Target, an SRPBCC domain-containing protein from Arthrobacter (possibly one domain of it): MAAVDRIQAEVFLSCSVAHAWTVFVHEKGQWWPEMDFWPVAGSLLTEHWELDGVSFQATGVVEDVVEGRRLVFSWREGDWERPTTVECTFDSDGAGARICLTESGFAALSDGGALAADHRAGWVYHLQTLKQHVEETKTPHGVGERQSTEGVPGQPPP
Starting binder, a 93-residue minibinder: MRGWSREEALEKVREFLEEVGEGELSEEVVEEKLLLLVFIVRRIIAAAKARGEPDEEAYYNEVIKPEVKELVKEGRIREAVRYLGEVLEERLQ

Predicted complex (target, then binder):
Amino acid sequence: MAAVDRIQAEVFLSCSVAHAWTVFVHEKGQWWPEMDFWPVAGSLLTEHWELDGVSFQATGVVEDVVEGRRLVFSWREGDWERPTTVECTFDSDGAGARICLTESGFAALSDGGALAADHRAGWVYHLQTLKQHVEETKTPHGVGERQSTEGVPGQPPP
Amino acid sequence: MRGWSREEALEKVREFLEEVGEGELSEEVVEEKLLLLVFIVRRIIAAAKARGEPDEEAYYNEVIKPEVKELVKEGRIREAVRYLGEVLEERLQ
Repeated sequence: MAAVDRIQAEVFLSCSVAHAWTVFVHEKGQWWPEMDFWPVAGSLLTEHWELDGVSFQATGVVEDVVEGRRLVFSWREGDWERPTTVECTFDSDGAGARICLTESGFAALSDGGALAADHRAGWVYHLQTLKQHVEETKTPHGVGERQSTEGVPGQPPP
Repeated sequence: MRGWSREEALEKVREFLEEVGEGELSEEVVEEKLLLLVFIVRRIIAAAKARGEPDEEAYYNEVIKPEVKELVKEGRIREAVRYLGEVLEERLQ
């Protein structure tokens, strides 16, 4: 297997960039409950999970935040020699939003190629969980539908 | 980083075995699947180490991983995915 320092993943969301940001940084409990951080530079980041009855933890720090646009953090799992860095960017893409994620620093880790593949698979999983959550919290007949009683005669409130 | 649960990993292993058996995938795609199977191995090894189960840890490090590396060295990537996938399917079910 070739050594890898950097991995990338992305997802398209059928929602506004502001909504994508809110769900990603403020509503993690809905789609990634193991992850915890505040979107404030210097804040502690933690993730706790279990596999085969064994508890694991990742810890890190939020490094940079540009509200609604960019989140950078570093983190490491318990026995890693040093952290990797994750950059998430949030951009409009037509009527929707695109999140692009890059994680780097794997070349400095023992077995970094396998760790990079591990994290790429994990990001793909979590970004798809995020997308499913966004899609499932919409009504079947419309996205962000807004009720107006002044301009639409005969439409009763629910 | 939390990835797949045990049940999710088993589903993926079975999917990979089916897809490789169909024989239509590019070598690059097959290599990606192998890396994902190695990810599952690392999770199993980490759990075995934490539970104090050195026999399982040694099995993967001394038997499974060397066999996979030999197949890869010989350019037999599809066979490596099938071999590792079958080992993992048995372990995860």

No binding was measured for anything described here; every structure and every effect is a computed prediction.

What happens when M1E and V13A are made together? M1 sits in the binder's N-terminal loop, against the target's W32, W75, H119, G122, W123 and H126, and its backbone H-bonds to the target's E77. V13, on helix 1, has no lasting contact with the target.

The pair is predicted to be harmless, neither gaining nor losing noticeably, and the baseline stays as it is. The variant's predicted structure is too uncertain to show what E1 or A13 touches, so the contacts cannot explain the tie.

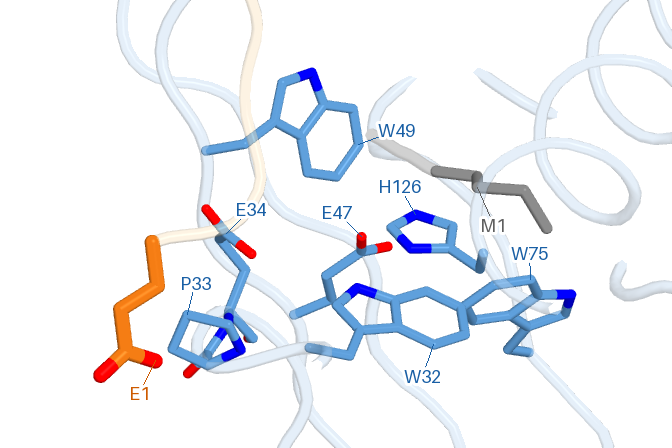
M1E, laid onto the earlier design's pose, with the old side chain gray, the new one orange and the target's residues blue, among them W32, W49, W75 and H126. Throughout, dashed lines are the polar contacts of just the one model drawn; a bond that most other predictions lack is treated as absent in the text.

What if M1 is cut back to alanine while the charge at position 51 is reversed, as M1A + R51E? M1 has the aromatic surroundings just described. R51, on helix 2, H-bonds through its side chain to the backbone of the target's D52 and also touches the target's V54.

This variant underperforms the baseline in silico, and neither edit is kept. Again there is no reliable structure to read. One plausible reason is that E51 puts a negative charge near the target's D52, but A1 is also much smaller than M1, and the pair does not separate the two.

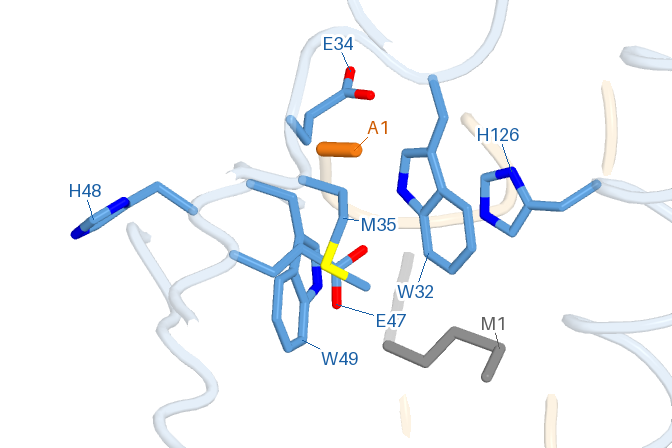
M1A, laid onto the earlier design's pose, near the target's W32, E34, E47, W49 and H126.

Does the loop prefer a large aromatic or a compact, rigid residue at position 4? The edit is W4P, and W4 lies against the target's Y125.

W4P outperforms the baseline in silico by a wide margin, so it becomes the new baseline. P4 still touches the target's Y125. Around it, the binder's R6 gains a salt bridge with the target's D52, while E8 H-bonds to Y125 and K12 rests against it; R91 gives up its own salt bridge with D52. The likely reason is size: a smaller residue may let helix 1 settle closer to Y125.

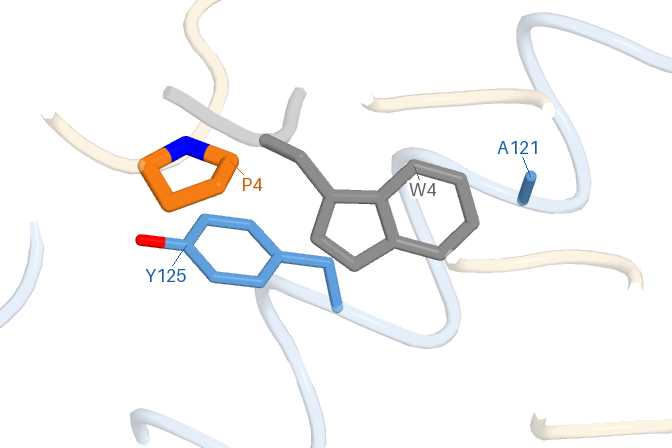
W4P, with the target's A121 and Y125.

Can a polar side chain of similar length stand in for methionine at position 1? The edit is M1Q, and M1 still sits among the target's W32, W75, H119, G122, W123 and H126, with its backbone H-bonded to E77.

M1Q is predicted to be strongly harmful, and the baseline is unchanged. Q1 keeps the backbone H-bond and most of its neighbors but loses H119. Elsewhere, R6 loses its salt bridge with the target's D52 and K12 its contact with Y125. A polar amide probably suits these aromatic surroundings less well than M1 does, though the tie for M1E, in a pair and on the earlier baseline, keeps that tentative.

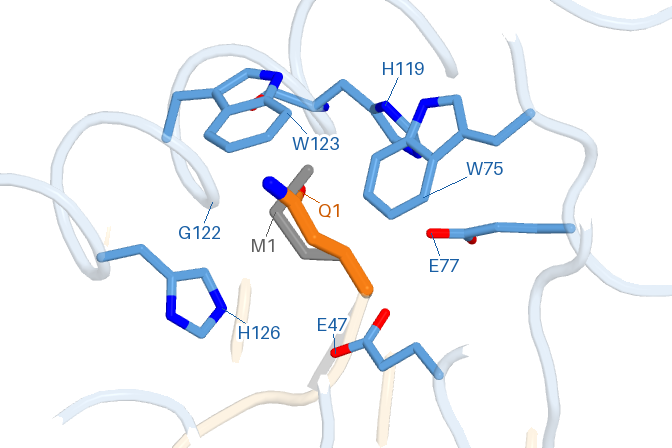
M1Q, with the target's E47, W75, E77, H119, G122, W123 and H126.

With P4 in place, would a different aromatic do well there? This variant joins P4F, in the loop against the target's Y125, to G85A, on helix 4 and away from the target.

It underperforms in silico by a large margin, so P4 and G85 both stay. F4 still touches Y125, but E8 loses its H-bond to that residue and K12 its contact, while R2 gains an H-bond to it. As with W4, a bulky ring may crowd helix 1 here, although G85A could share the blame.

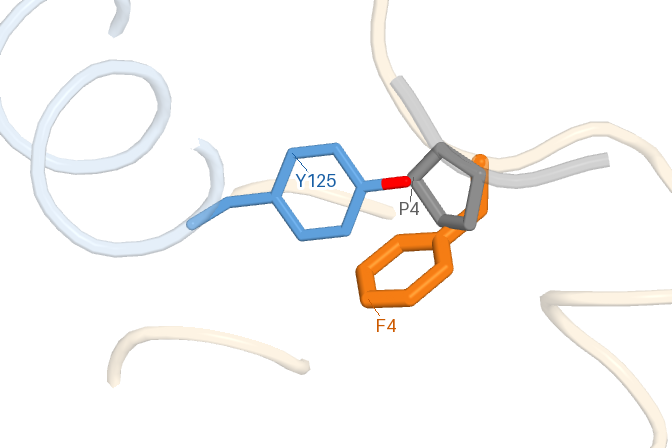
P4F, with the target's Y125.

How do R2P and A46H fare as a pair? R2, in the N-terminal loop, forms a salt bridge with the target's E34, touches W49 and H126, and makes backbone H-bonds to E47 and H126. A46, on helix 2, touches the target's F56.

The pair is predicted to be very harmful and is not adopted. P2 still meets the target's E34 and W49 and keeps the backbone H-bond to H126, but the salt bridge and the backbone H-bond to E47 are gone. H46 stays on F56. Losing the positive charge beside E34 is a likely cost, though the share due to A46H is unknown.

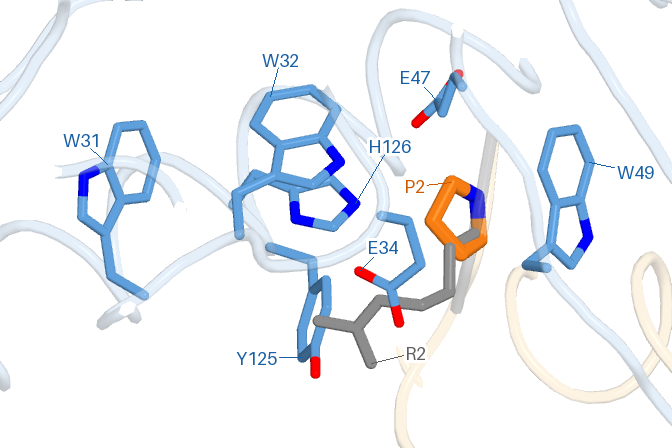
R2P, with the target's W31, W32, E34, E47, W49, Y125 and H126.

What do E8V and E32R do together? E8, on helix 1, H-bonds to the target's Y125 and lies against it. E32, on helix 2, touches the target's V124 and H-bonds to Q128.

The variant underperforms the baseline, plainly though not drastically, and both glutamates remain. V8 makes no lasting contact with the target, and R32 keeps only Q128. Valine cannot H-bond through its side chain, which may account for part of the loss; the effect of E32R is not isolated.

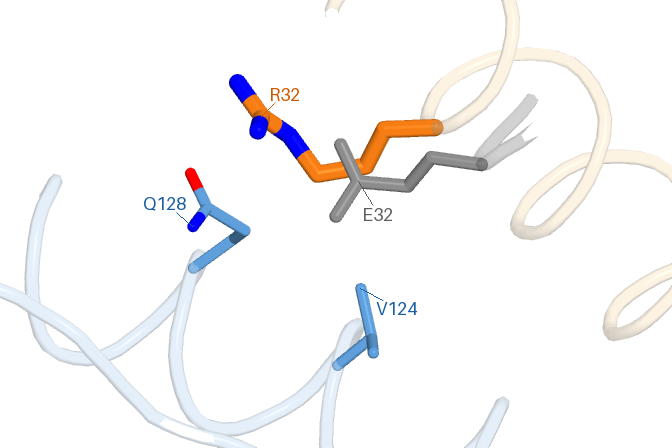
E32R, with the target's V124 and Q128.

And if E8 alone is changed, to a side chain of opposite charge? The edit is E8R, replacing the residue that H-bonds to the target's Y125.

E8R is predicted to be harmful, and by a lot, so E8 stays. The whole binder settles differently on the target: R8 now meets P33, R2 trades its salt bridge with E34 for one with E77, and R6 loses its salt bridge with D52. Arginine reverses the charge at this spot, and the arrangement around Y125 apparently does not survive it.

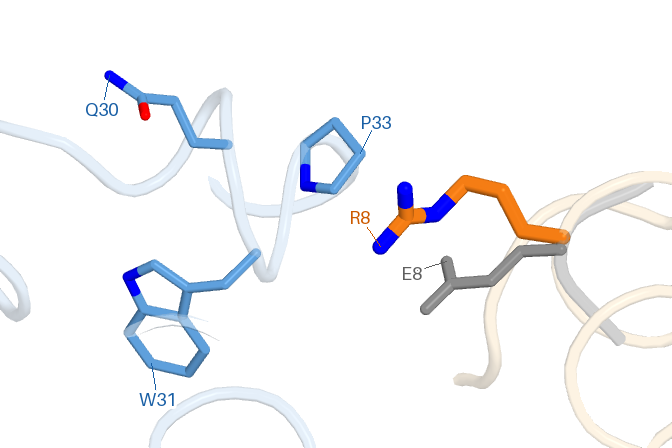
E8R, with the old binder laid onto the new pose, near the target's Q30, W31 and P33.

Is there room for a charge at position 47? The edit is A47E, on helix 2, where A47 nestles against the target's L51, V54 and F56.

There is a large predicted penalty: A47E underperforms the baseline, and A47 is retained. E47 on the binder now lies against the target's D52, and K12 loses its contact with Y125. Two negative charges side by side should repel, which is the likely reason.

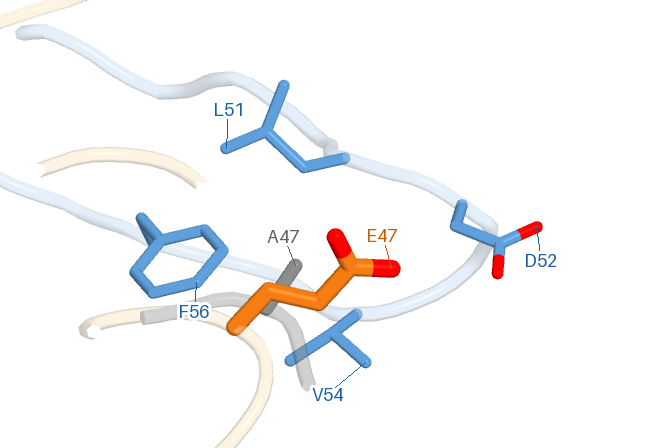
A47E, with the target's L51, D52, V54 and F56.

Does it matter which positively charged residue sits at position 12? The edit is K12R, on helix 1, where K12 rests against the target's Y125.

K12R is predicted to be harmless, with no real difference either way, so K12 stays in the baseline. R12 keeps the contact with Y125. Both side chains are long and positively charged, which fits the tie.

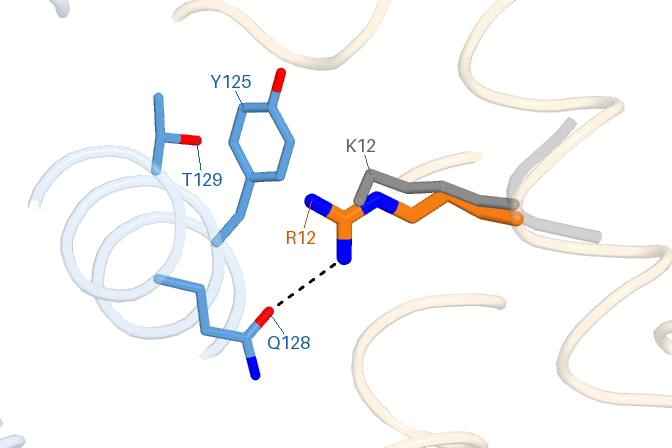
K12R, with the target's Y125, Q128 and T129.

What if M1 becomes an aromatic instead? The edit is M1F, in the pocket formed by the target's W32, W75, H119, G122, W123 and H126.

M1F performs on a par with the baseline in silico and is not adopted. F1 touches all the same target residues, and its backbone H-bonds to both E47 and E77. Helix 2 shifts its contacts a little: F39 gains D118, while E32 loses V124 and Q128. Phenylalanine is large and hydrophobic, as methionine is, so it plausibly fills the same space.

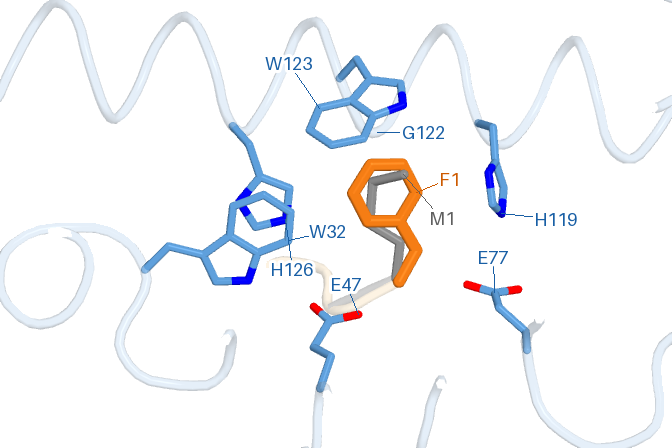
M1F, with the target's W32, E47, E77, H119, G122, W123 and H126.

How does a greasy residue at position 8 fare when joined to an edit already seen alone? The variant is E8L + K12R, and both old residues contact the target's Y125, E8 through an H-bond as well.

The pair underperforms the baseline and is set aside. L8 has only a marginal contact with Y125, and R12 drifts to a weak one with the target's Q132. Since K12R alone is harmless, suspicion falls on E8L, which cannot H-bond through its side chain; still, the two edits may act jointly.

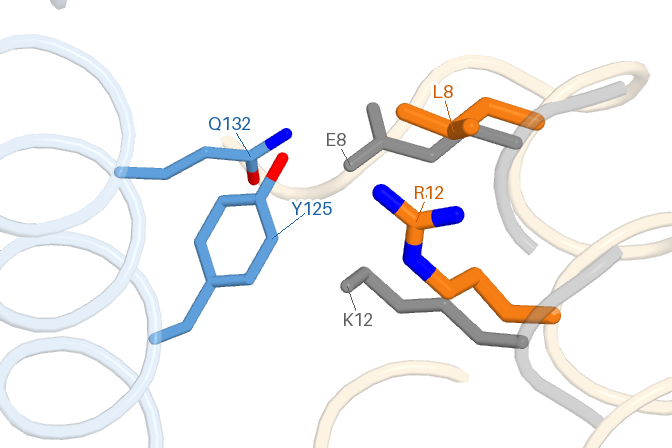
E8L + K12R, with the target's Y125 and Q132.

Could an aromatic replace the charge at position 43? The edit is R43Y, on helix 2, where R43 forms a salt bridge with the target's D118.

R43Y is predicted to be severely harmful, and R43 is kept. Y43 turns to the target's W49 and L51, while the binder's R42 takes up a salt bridge with D118. That replacement evidently does not make up the difference: R6 also loses its salt bridge with D52, and K12 and E32 lose contacts. The missing positive charge at position 43 is the simplest explanation.

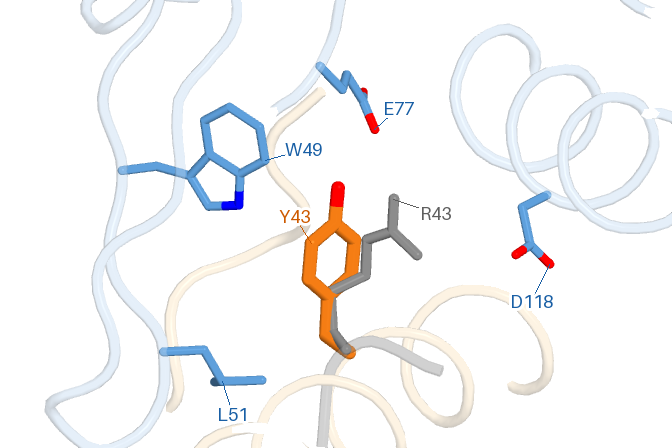
R43Y, with the target's W49, L51, E77 and D118.

What about a gentler edit at position 2, paired with a new charge at 46? The variant is R2K + A46D. R2 has its salt bridge with the target's E34, its contacts with W49 and H126, and its backbone H-bonds; A46 touches the target's F56.

This pair is predicted to be helpful, clearly though not hugely, and both edits enter the baseline. K2 still meets E34 and W49 and keeps both backbone H-bonds, but the salt bridge and the contact with H126's side are no longer seen. D46 remains on F56. K2 preserves the positive charge near E34, which may explain why the edit is tolerated; the contacts do not explain the gain, nor which edit brings it.

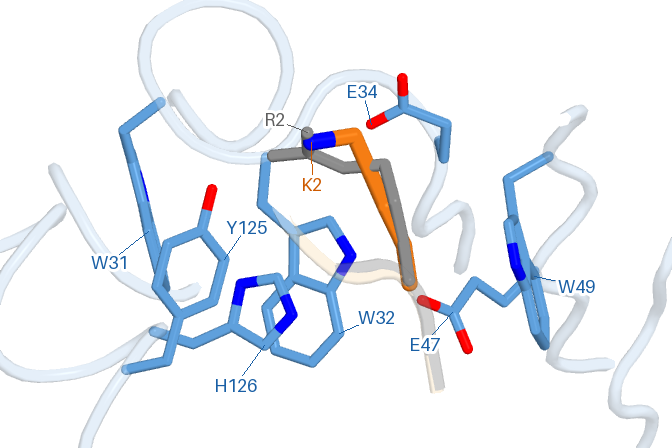
R2K, with the target's W31, W32, E34, E47, W49, Y125 and H126.

Does position 12 need its charge at all? The edit is K12I, replacing the lysine that rests against the target's Y125.

K12I underperforms in silico, and the baseline keeps K12. I12 makes no lasting contact with the target. Isoleucine is shorter and uncharged, so it probably cannot do what K12 and R12 do beside Y125.

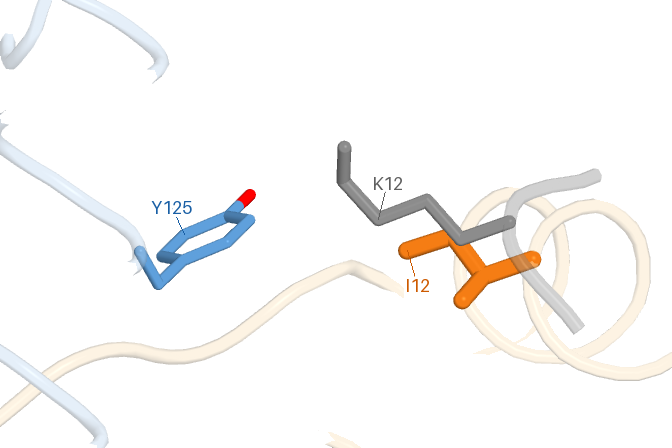
K12I, with the target's Y125.

What if M1F returns, now alongside R51H? M1 has its usual aromatic neighbors, and R51 forms a salt bridge with the target's D52 and touches V54.

The pair is predicted to be harmful, and neither edit is taken up. F1 keeps every contact M1 had and adds a backbone H-bond to E47. H51 still touches V54 and H-bonds to the backbone of D52, but the salt bridge is lost. M1F alone was neutral on the previous baseline, so the weaker charge of histidine is the likelier cause, without being proven.

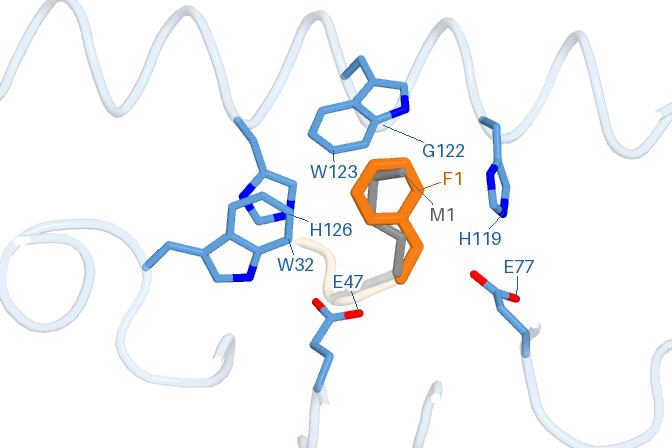
M1F, with the target's W32, E47, E77, H119, G122, W123 and H126.

Does trimming a residue far from the interface change anything? The edit is I77V, on helix 4, where I77 has no lasting contact with the target.

I77V is predicted to be harmless, leaving the variant level with the baseline, which stays unchanged. V77 does not touch the target either, and the two side chains are alike in character, so a tie is unsurprising.

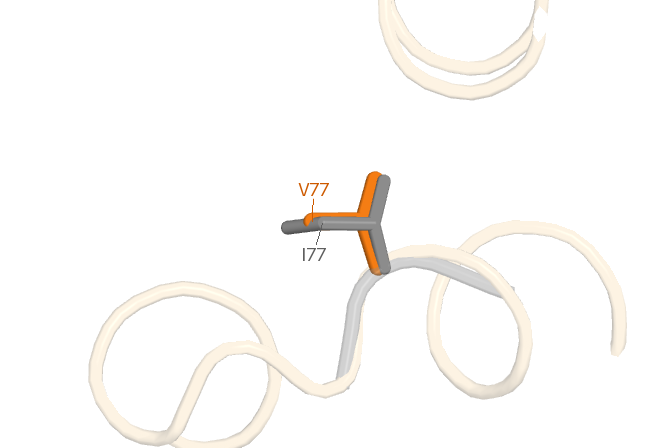
I77V, with no target residue close enough to be drawn.

Which design stands at the end? It is the start plus W4P, R2K and A46D, and it outperforms the start in silico by a wide margin.

Final design: MKGPSREEALEKVREFLEEVGEGELSEEVVEEKLLLLVFIVRRIIDAAKARGEPDEEAYYNEVIKPEVKELVKEGRIREAVRYLGEVLEERLQ

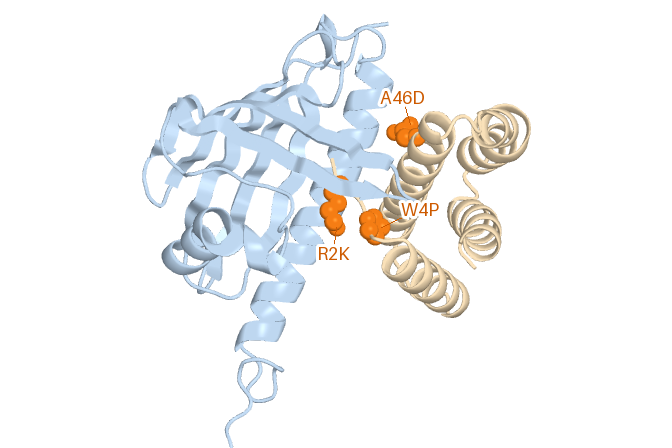
The whole final complex, with the target pale blue, the binder pale orange and the side chains that differ from the start shown as orange spheres.

What, then, does this target want from a binder? The predictions favor a large hydrophobic residue at position 1, among the target's W32, W75, H119, W123 and H126: M and F do equally well there, and Q does badly, though the tie for M1E + V13A leaves some doubt. At position 2 they favor a positive charge near E34, with K2 present in the better pair and P2 in a much worse one.

Around the target's Y125, they favor compact P4 over W4, and probably over F4. They also favor E8, since R8 loses heavily and V8 and L8 appear only in losing pairs, and a long, positively charged residue at 12, where K and R tie but I falls short.

On helix 2, R43 pairs with D118 and does not tolerate tyrosine. A47 is best left small and uncharged near L51 and F56, because a glutamate there meets D52. R51 also pairs with D52, and both E51 and H51 occur only in losing pairs. D46 is acceptable beside F56, at least together with K2. The binder's R6, L35, L36, F39 and A50 also line the interface, but no edit tests them.

What to avoid follows from this: added negative charge near D52, bulky rings at position 4, and the loss of positive charge at 12 or 43. Position 77, away from the target, appears free to vary in small ways.